# Substitutions in a minibinder against an SseB N-terminal domain-containing protein

The target is an SseB protein N-terminal domain-containing protein from Actinomycetes.

Target sequence: MEEATVTDVLAEAVRTDPSTANQEKLWAATFALERWWFVQRGGPENPQPFVGVHSDKPFLMAFTSAQRAREFAVANGLAGADDEVGVLALTPAGVVAQAPVWLQQGIAAITFDHGTSGFFAPLGNLPAIRSHVLGPA

Starting binder sequence: MKRKEKFELEVNGKKYPVEFTLVVEKFPGQNEDNIQAYVKVGKIKGNALYLDGEVFFEFQKPVSEELEEKLKEKFKEILKKYKEEIEEVLNQ

This is the structural model for those sequences.
């Protein structure tokens, strides 16, 4: 059984009481992660994060751990249970830097931990969220 | 801004108490409208995002397609009810 993580606890706190403080804590913890994990698409020469479709809109589907990304891939038929699942680790800063490119490709939002804690933001807002919770210094 | 809406939905003869907590925020440098809600449907909790005219949910437990569609309709009605307040927050 997978134990609750810091982001799991904070996402539940926000669902219970969506105060500004609780939302700030969730996003601060999310940006404090060293890596955001994605199911890998494409080969090792040109790895790309998996983009899911929700209500006809493409979403980047990030996970707070490699294991959660692998579990998503298996649960959604992207790999068999015994298959090696390719995952891609990107830094939060790297995702923020790449966001304009993905926006031009029509990707609307980013989700975290679909199927468990499940939280999201418009992709274009990641730079502002990062600045707000981490500060300029 | 934060606004609560409570109501009841009936789907297939079953009544569900519903609560939406609409949350609209504007941060310096924000490029997209940030219009979200936190939803309780009976015992099930979830999140909603409004983006590009569409509503997206993440629920902790499965919600039927029929119930989800009614929830989307209700969220759009709530957004229309608070349209002027939302625009004021987003245009700061």
């Amino acid at each position: 059984m997978e134990e609750a993580t810091v982001t799991d606890v904070l996402a539940e706190a926000v669902r219970t009481d969506p105060s500004t403080a609780n939302q700030e804590k969730l996003w601060a913890a999310t940006f404090a992660l060293e890596r955001w994990w994605f199911v890998q698409r494409g080969g090792p020469e040109n790895p790309q994060p998996f983009v899911g479709v929700h209500s006809d809109k493409p979403f980047l589907m990030a996970f707070t751990s490699a294991q959660r990304a692998r579990e998503f891939a298996v649960a959604n038929g992207l790999a068999g249970a015994d298959d090696e699942v390719g995952v891609l680790a990107l830094t939060p800063a790297g995702v923020v830097a790449q966001a304009p490119v993905w926006l031009q490709q029509g990707i609307a939002a980013i989700t975290f931990d679909h199927g468990t804690s499940g939280f999201f933001a418009p992709l274009g807002n990641l730079p502002a969220i990062r600045s707000h919770v981490l500060g300029p210094a | 801004m934060k606004r609560k809406e409570k109501f009841e939905l009936e789907v297939n003869g079953k009544k569900y108490p519903v609560e939406f907590t609409l949350v609209v925020e504007k941060f310096p440098g924000q490029n997209e409208d940030n219009i979200q809600a936190y939803v309780k449907v009976g015992k099930i909790k979830g999140n909603a995002l409004y983006l590009d005219g569409e509503v997206f949910f993440e629920f902790q437990k499965p919600v039927s397609e029929e119930l989800e569609e009614k929830l989307k309709e209700k969220f759009k009605e709530i957004l229309k009810k608070y349209k002027e307040e939302i625009e004021e927050v987003l245009n700061q």

All structures and outcomes here were computed, and none was measured by experiment.

## 1. L51W + F57R

In the binder, L51 packed against target A108, while F57 grazed target H54 and F120. The mutant was predicted to underperform the starting design. W51 added contact with target K57, and R57 formed a backbone hydrogen bond to H54. However, binder Q36 lost its hold on F120, which may have outweighed those gains.

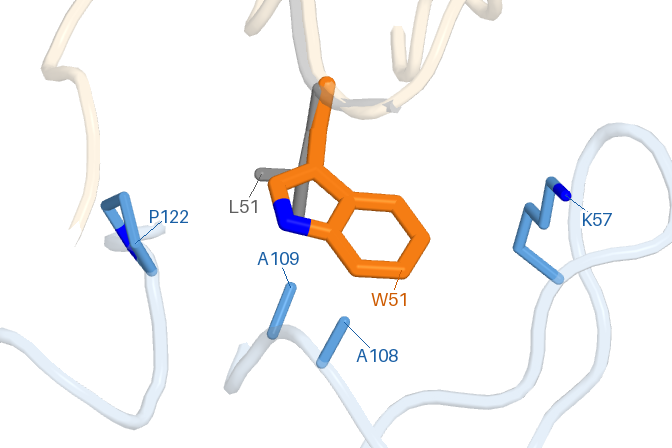
L51W, with the old side chain gray, the new one orange, and target K57, A108, A109 and P122 blue. Throughout, dashed lines are the polar contacts of just the one model drawn; a bond that most other predictions lack is treated as absent in the text.

## 2. V23I + Y38V + F57I

Binder V23 rested on target P18, Y38 covered target V14, R15 and P18, and F57 lay at the interface's edge. This mutant was predicted to bind about as tightly as the starting design. I23 kept P18, V38 gave up V14, and I57 made no steady contact. Binder Q36 again left target F120, so that loss alone probably did not explain the first result.

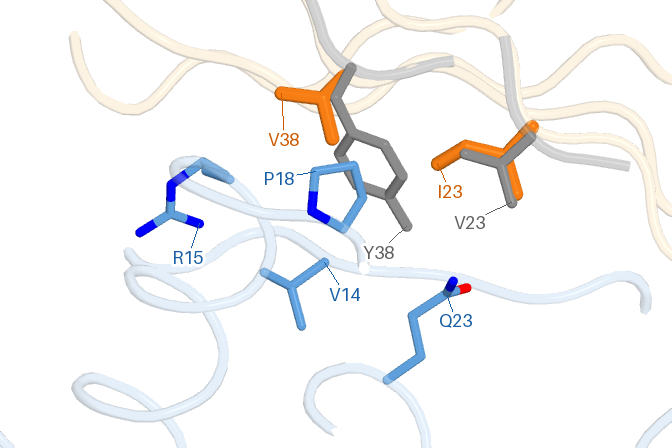
Y38V and V23I beside target V14, R15, P18 and Q23.

## 3. E32L + F56L + E58K

Binder E32 lay against target P122, G124 and N125, and F56 against target H54, S55, K57 and F59. E58 hydrogen-bonded to target H114 and touched G118 and F120. The modelled grip was far looser than before, with no reliable binding arrangement. Reversing the charge beside H114 was a plausible cause, though it was not tested alone.

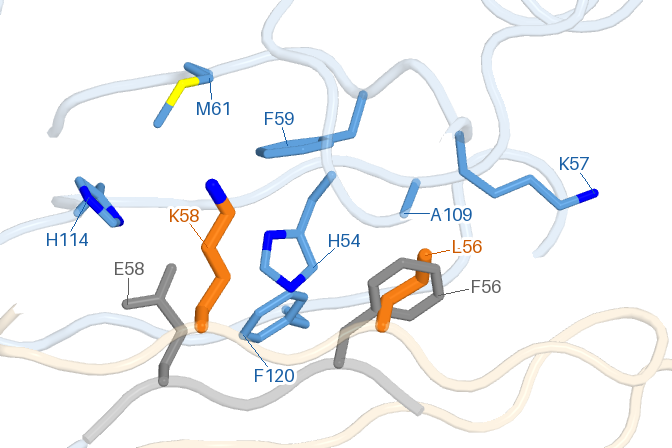
E58K and F56L near target H54, F59, H114 and F120.

## 4. E25R + F27Y + Q60K

Binder E25 hydrogen-bonded to target Q23, F27 touched target H132, and Q60 hydrogen-bonded to target E12 while lying against R15. The set seemed to enhance predicted affinity, and the mutant became the best design so far.

R25 formed a salt bridge with target E24 and a hydrogen bond to H132, while Y27 also reached I129. K60 hydrogen-bonded to the target's T116 backbone, despite the nearby positive charge of R15. Pairing arginine with an acidic neighbor probably helped, but the three substitutions shared the credit.

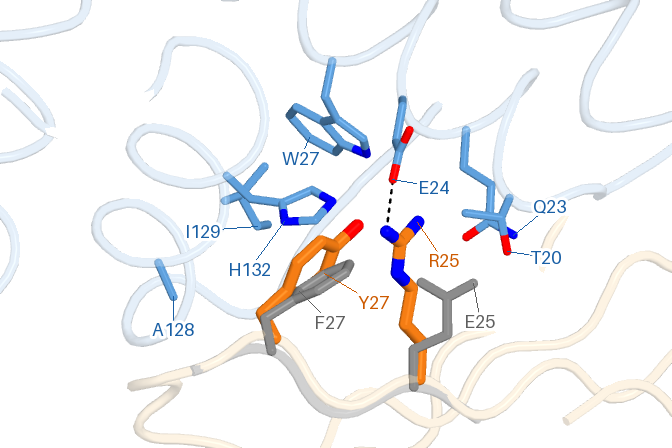
E25R and F27Y beside target Q23, E24, I129 and H132.

## 5. L49V + F56E

Binder L49 packed on target F120 and P122, and F56 on the patch around target H54 and F59. Relative to the best design so far, predicted affinity was sharply lowered. No dependable pose emerged. Shortening one hydrophobic side chain and replacing another with a charge may have undermined the packing on these rings.

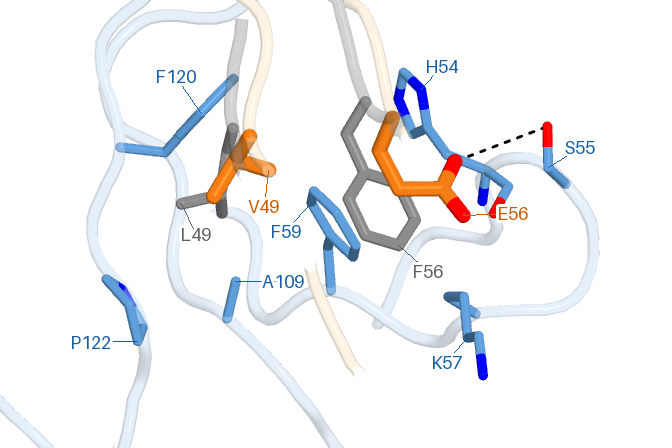
F56E and L49V near target H54, F59, F120 and P122.

## 6. N31I + Y38F + E58F

Binder N31 hydrogen-bonded to the backbone of target G124, Y38 covered target V14, R15 and P18, and E58 bonded to target H114. In the model, these substitutions hurt binding badly. F38 preserved its packing, but I31 lost the G124 bond. F58 traded H114 for packing on target H54, F59 and T111, suggesting that extra hydrophobic contact could not replace the polar interaction.

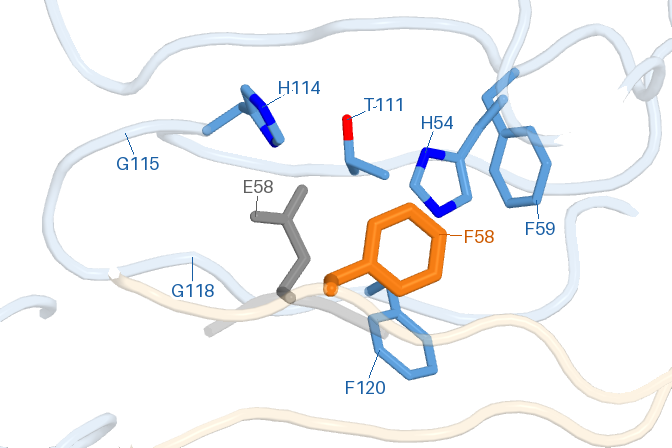
E58F among target H54, F59, T111, H114 and F120.

## 7. D33E + F56L + K60M

Binder D33 skimmed target P122 and N125, F56 occupied the target's H54 patch, and K60 touched target R15 and T116. The mutant was predicted to match the best design so far, which was retained. E33 stayed peripheral, and L56 still packed on H54 and F59, so leucine seemed tolerable there. M60 shed both the repulsion with R15 and the T116 bond, effects that perhaps cancelled.

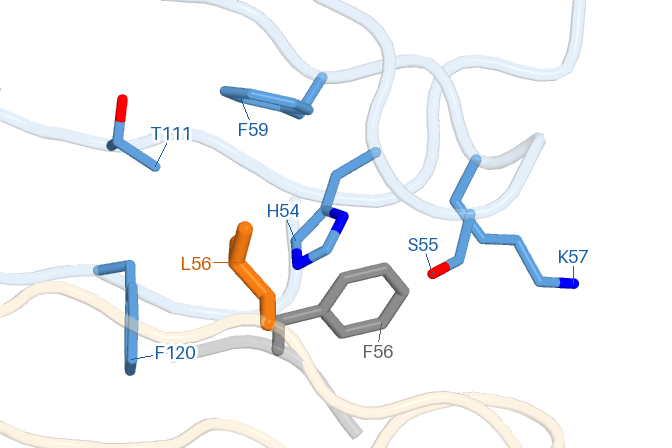
F56L beside target H54, S55, K57, F59 and F120.

## 8. Y27F + G46D + K60W

Binder Y27 packed on target I129 and H132, G46 just reached target R15, and K60 contacted R15 and T116. This mutant was expected to bind much less tightly than the best design so far. F27 kept the same partners, D46 found none, and W60 left R15 for target G115. The bulky tryptophan or the loss of glycine within a strand was therefore the likelier cause.

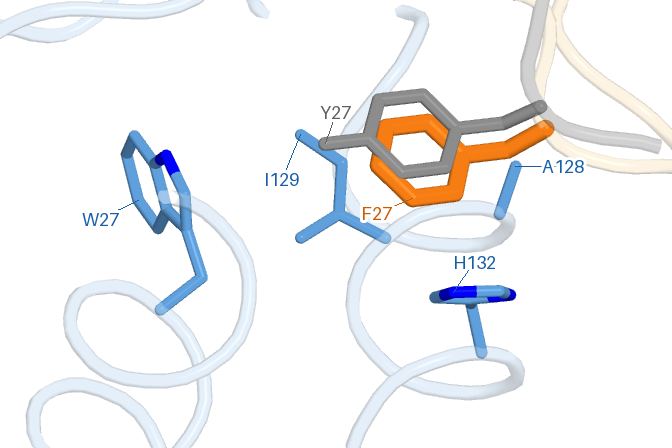
Y27F beside target W27, A128, I129 and H132.

## 9. N47Q + L49N + E58A

Binder N47, L49 and E58 all touched target F120, with N47 also hydrogen-bonding to the G118 backbone and E58 to H114. The predicted grip was much weaker, and the binder could not be placed with confidence. Changing length, polarity and charge together probably disrupted the surface that fitted around F120.

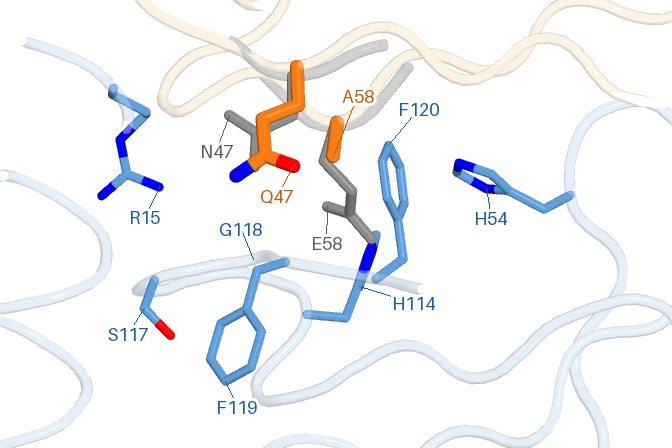
N47Q and E58A, laid onto the earlier design's pose, near target R15, H114, G118 and F120.

## 10. E32D + A48I + L49I

Binder E32 contacted target P122, G124 and N125, A48 brushed target F120, and L49 packed on F120 and P122. The set seemed to diminish computed affinity greatly, leaving no trustworthy pose. Although two substitutions were conservative, aspartate has less reach than glutamate and isoleucine branches closer to the backbone than leucine. Either, or the added bulk at 48, could have spoiled the fit.

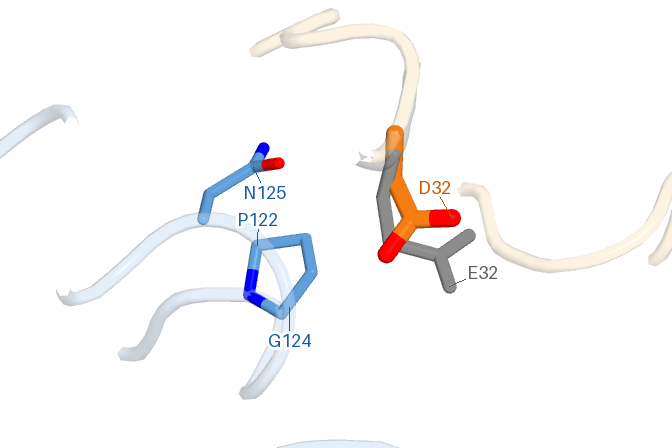
E32D near target P122, G124 and N125.

## 11. Q36Y + F56L + F57L

Binder Q36 hydrogen-bonded to the backbone of target F120, F56 covered the H54 patch, and the backbone of F57 bonded to target H54. Predicted affinity was neither raised nor lowered, so the best design so far stood. Y36 preserved the F120 bond, L56 kept only H54, and L57 lost its bond. New contacts elsewhere, including one from binder N34 to target N125, may have compensated.

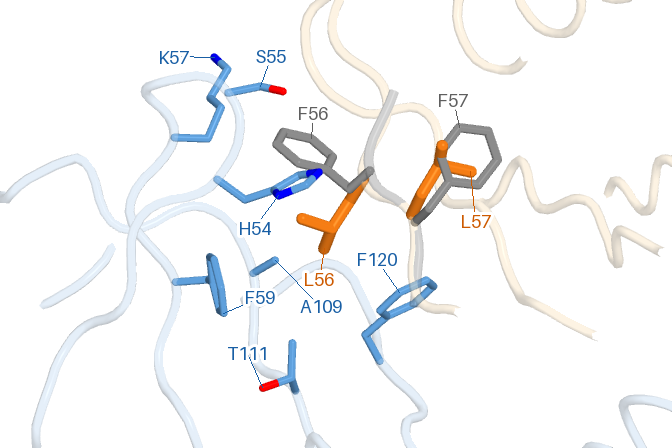
F56L and F57L beside target H54, K57, F59 and F120.

## 12. R25D + N47R

Binder R25 paired with target E24 and H132, while N47 touched target R15 and F120 and bonded to the G118 backbone. The model suggested serious harm to binding. D25 lost both partners, and R47 packed on target F119 and F120 without the hydrogen bond. Each substitution brought a like charge toward a former partner, E24 or R15, which may explain the decline.

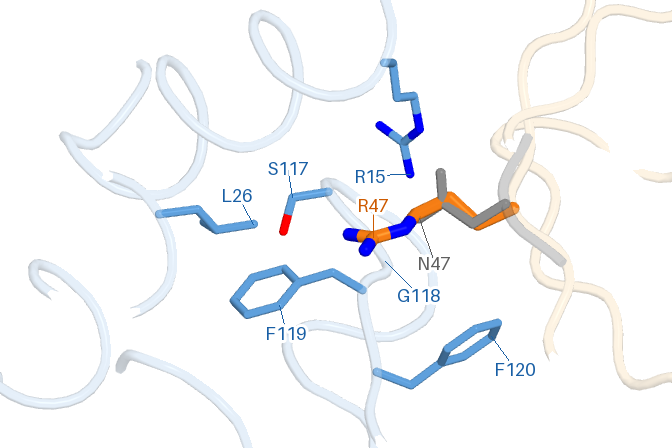
N47R near target R15, G118, F119 and F120.

## 13. N31E + N34A + K70E

Binder N31 hydrogen-bonded to target G124 and N125, N34 grazed target P122 and N125, and K70, in the helix, had no steady partner. The mutant was predicted to outperform the best design so far and replaced it.

E31 kept its backbone bond to N125, A34 packed on P122, and E70 stayed out of contact. Farther away, binder K2 bonded to the target's P18 backbone and V23 reached S19 and T20. A small shift in seating may have helped, but the local contacts offered no clear explanation.

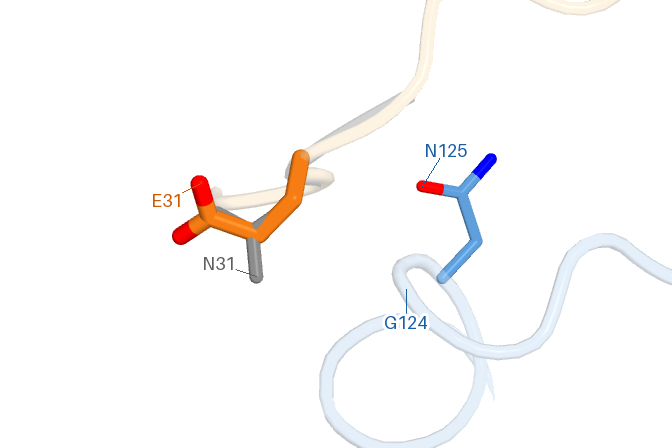
N31E beside target G124 and N125.

## 14. E32I + E54D

Binder E32 packed on target P122, G124 and N125, and E54 leaned on target K57. This mutant was predicted to bind more tightly than the best design so far and was carried forward. I32 kept the same contacts, including the backbone bond to N125, while D54 formed a salt bridge with K57. A nonpolar side chain beside proline, the new charge pair, or both could account for the gain.

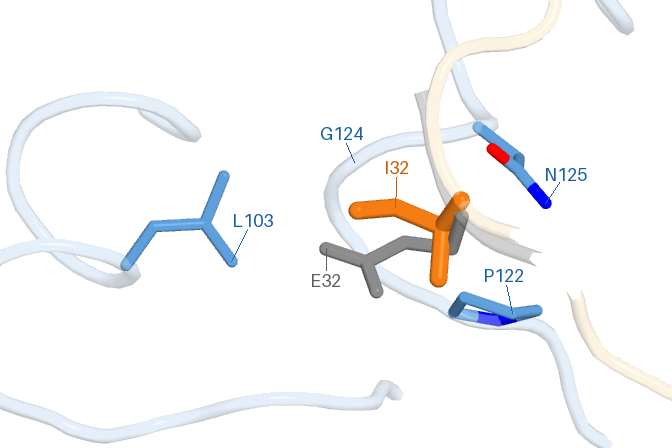
E32I beside target L103, P122, G124 and N125.

## 15. A34N + K45L + K61E

Binder A34 touched target P122, and K61 had no steady partner. K45 formed a salt bridge with target E12, hydrogen-bonded to T16 and packed on R15. The computed grip was far looser than before. N34 added a bond to target N125, L45 kept only R15, and E61 made no steady contact. The recently gained contacts with target P18, S19 and T20 also disappeared, hinting at a shift in seating.

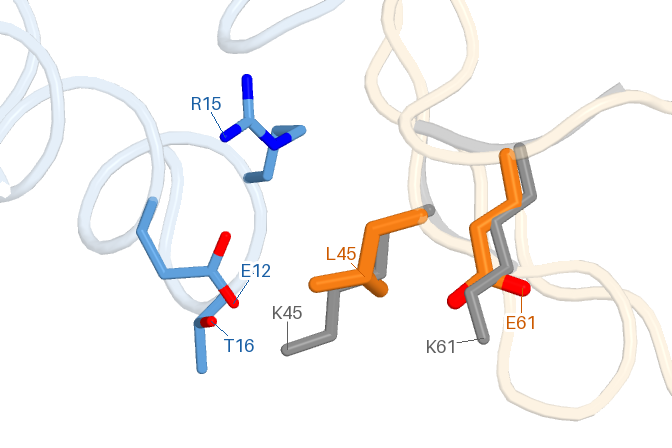
K45L and K61E near target E12, R15 and T16.

## 16. A34N + A37G + K45L

Binder A34 again started against target P122 and K45 against target E12, R15 and T16, while A37 had no steady target contact. This combination seemed to enhance predicted affinity, giving a new best design so far.

N34 stayed on P122 and L45 on R15, and binder N47 switched its hydrogen bond from target G118 to R15. The E12 salt bridge was thus dispensable here. Mutants 15 and 16 differed only at positions 37 and 61, so G37 presumably helped, E61 hurt, or both. Neither steadily touched the target, so any effect was probably indirect.

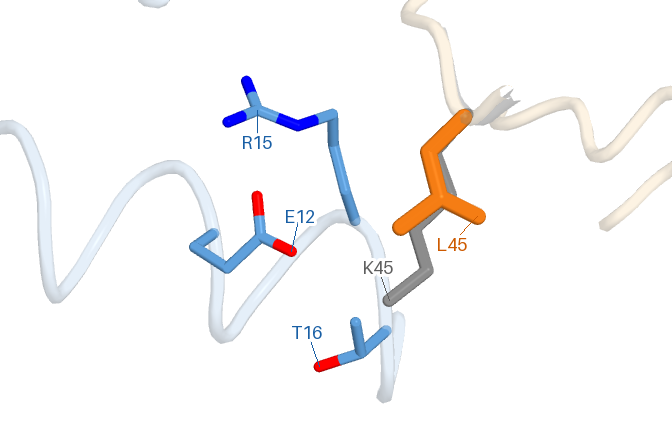
K45L beside target E12, R15 and T16.

## 17. L49V + D54N + E58A

Binder L49 packed on target F120, D54 paired with target K57, and E58 hydrogen-bonded to target H54 and H114. Predicted affinity fell far below that of the best design so far. V49 and A58 still touched F120, but the K57 salt bridge and both histidine bonds were gone. Losing those polar links probably mattered, although the shorter valine could also have contributed.

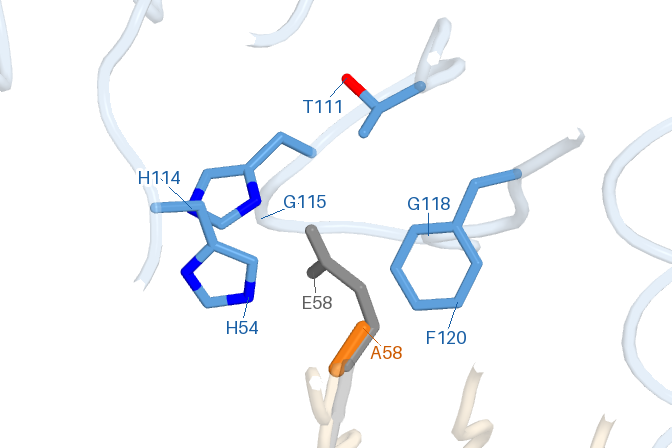
E58A near target H54, H114, G118 and F120.

## The final design and what the target wants

Mutant 16 was the overall best, with a confidently modelled interface and much stronger predicted binding than the start. It carried E25R + F27Y + N31E + E32I + A37G + K45L + E54D + Q60K + K70E.

Final binder sequence: MKRKEKFELEVNGKKYPVEFTLVVRKYPGQEIDNIQGYVKVGKILGNALYLDGDVFFEFKKPVSEELEEELKEKFKEILKKYKEEIEEVLNQ

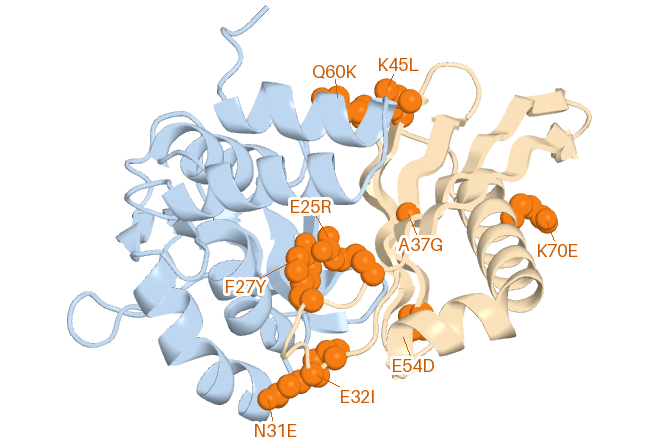
The final complex, with the target pale blue, the binder pale orange, and side chains that differ from the start as orange spheres.

The predictions favor keeping binder N47, L49 and E58 around target F120: a short amide that can hydrogen-bond, a leucine for packing, and a glutamate that reaches target H54 and H114. Every mutant altering one of these fared much worse, though always with other substitutions present. Binder position 56 appears to need a hydrophobic side chain against H54 and F59, with either phenylalanine or leucine serving.

Around this center, the predictions favor arginine at binder 25 opposite target E24, aspartate at 54 opposite target K57, an aromatic ring at 27 against target I129 and H132, and isoleucine at 32 against target P122. Binder positions 23, 36, 38 and 57 seem more forgiving, and 45 can be leucine in the right background. The changes to avoid are those that accompanied large predicted losses, especially charge reversal at 25 or 58, a charge at 47 or 56, reshaping L49, and tryptophan at 60.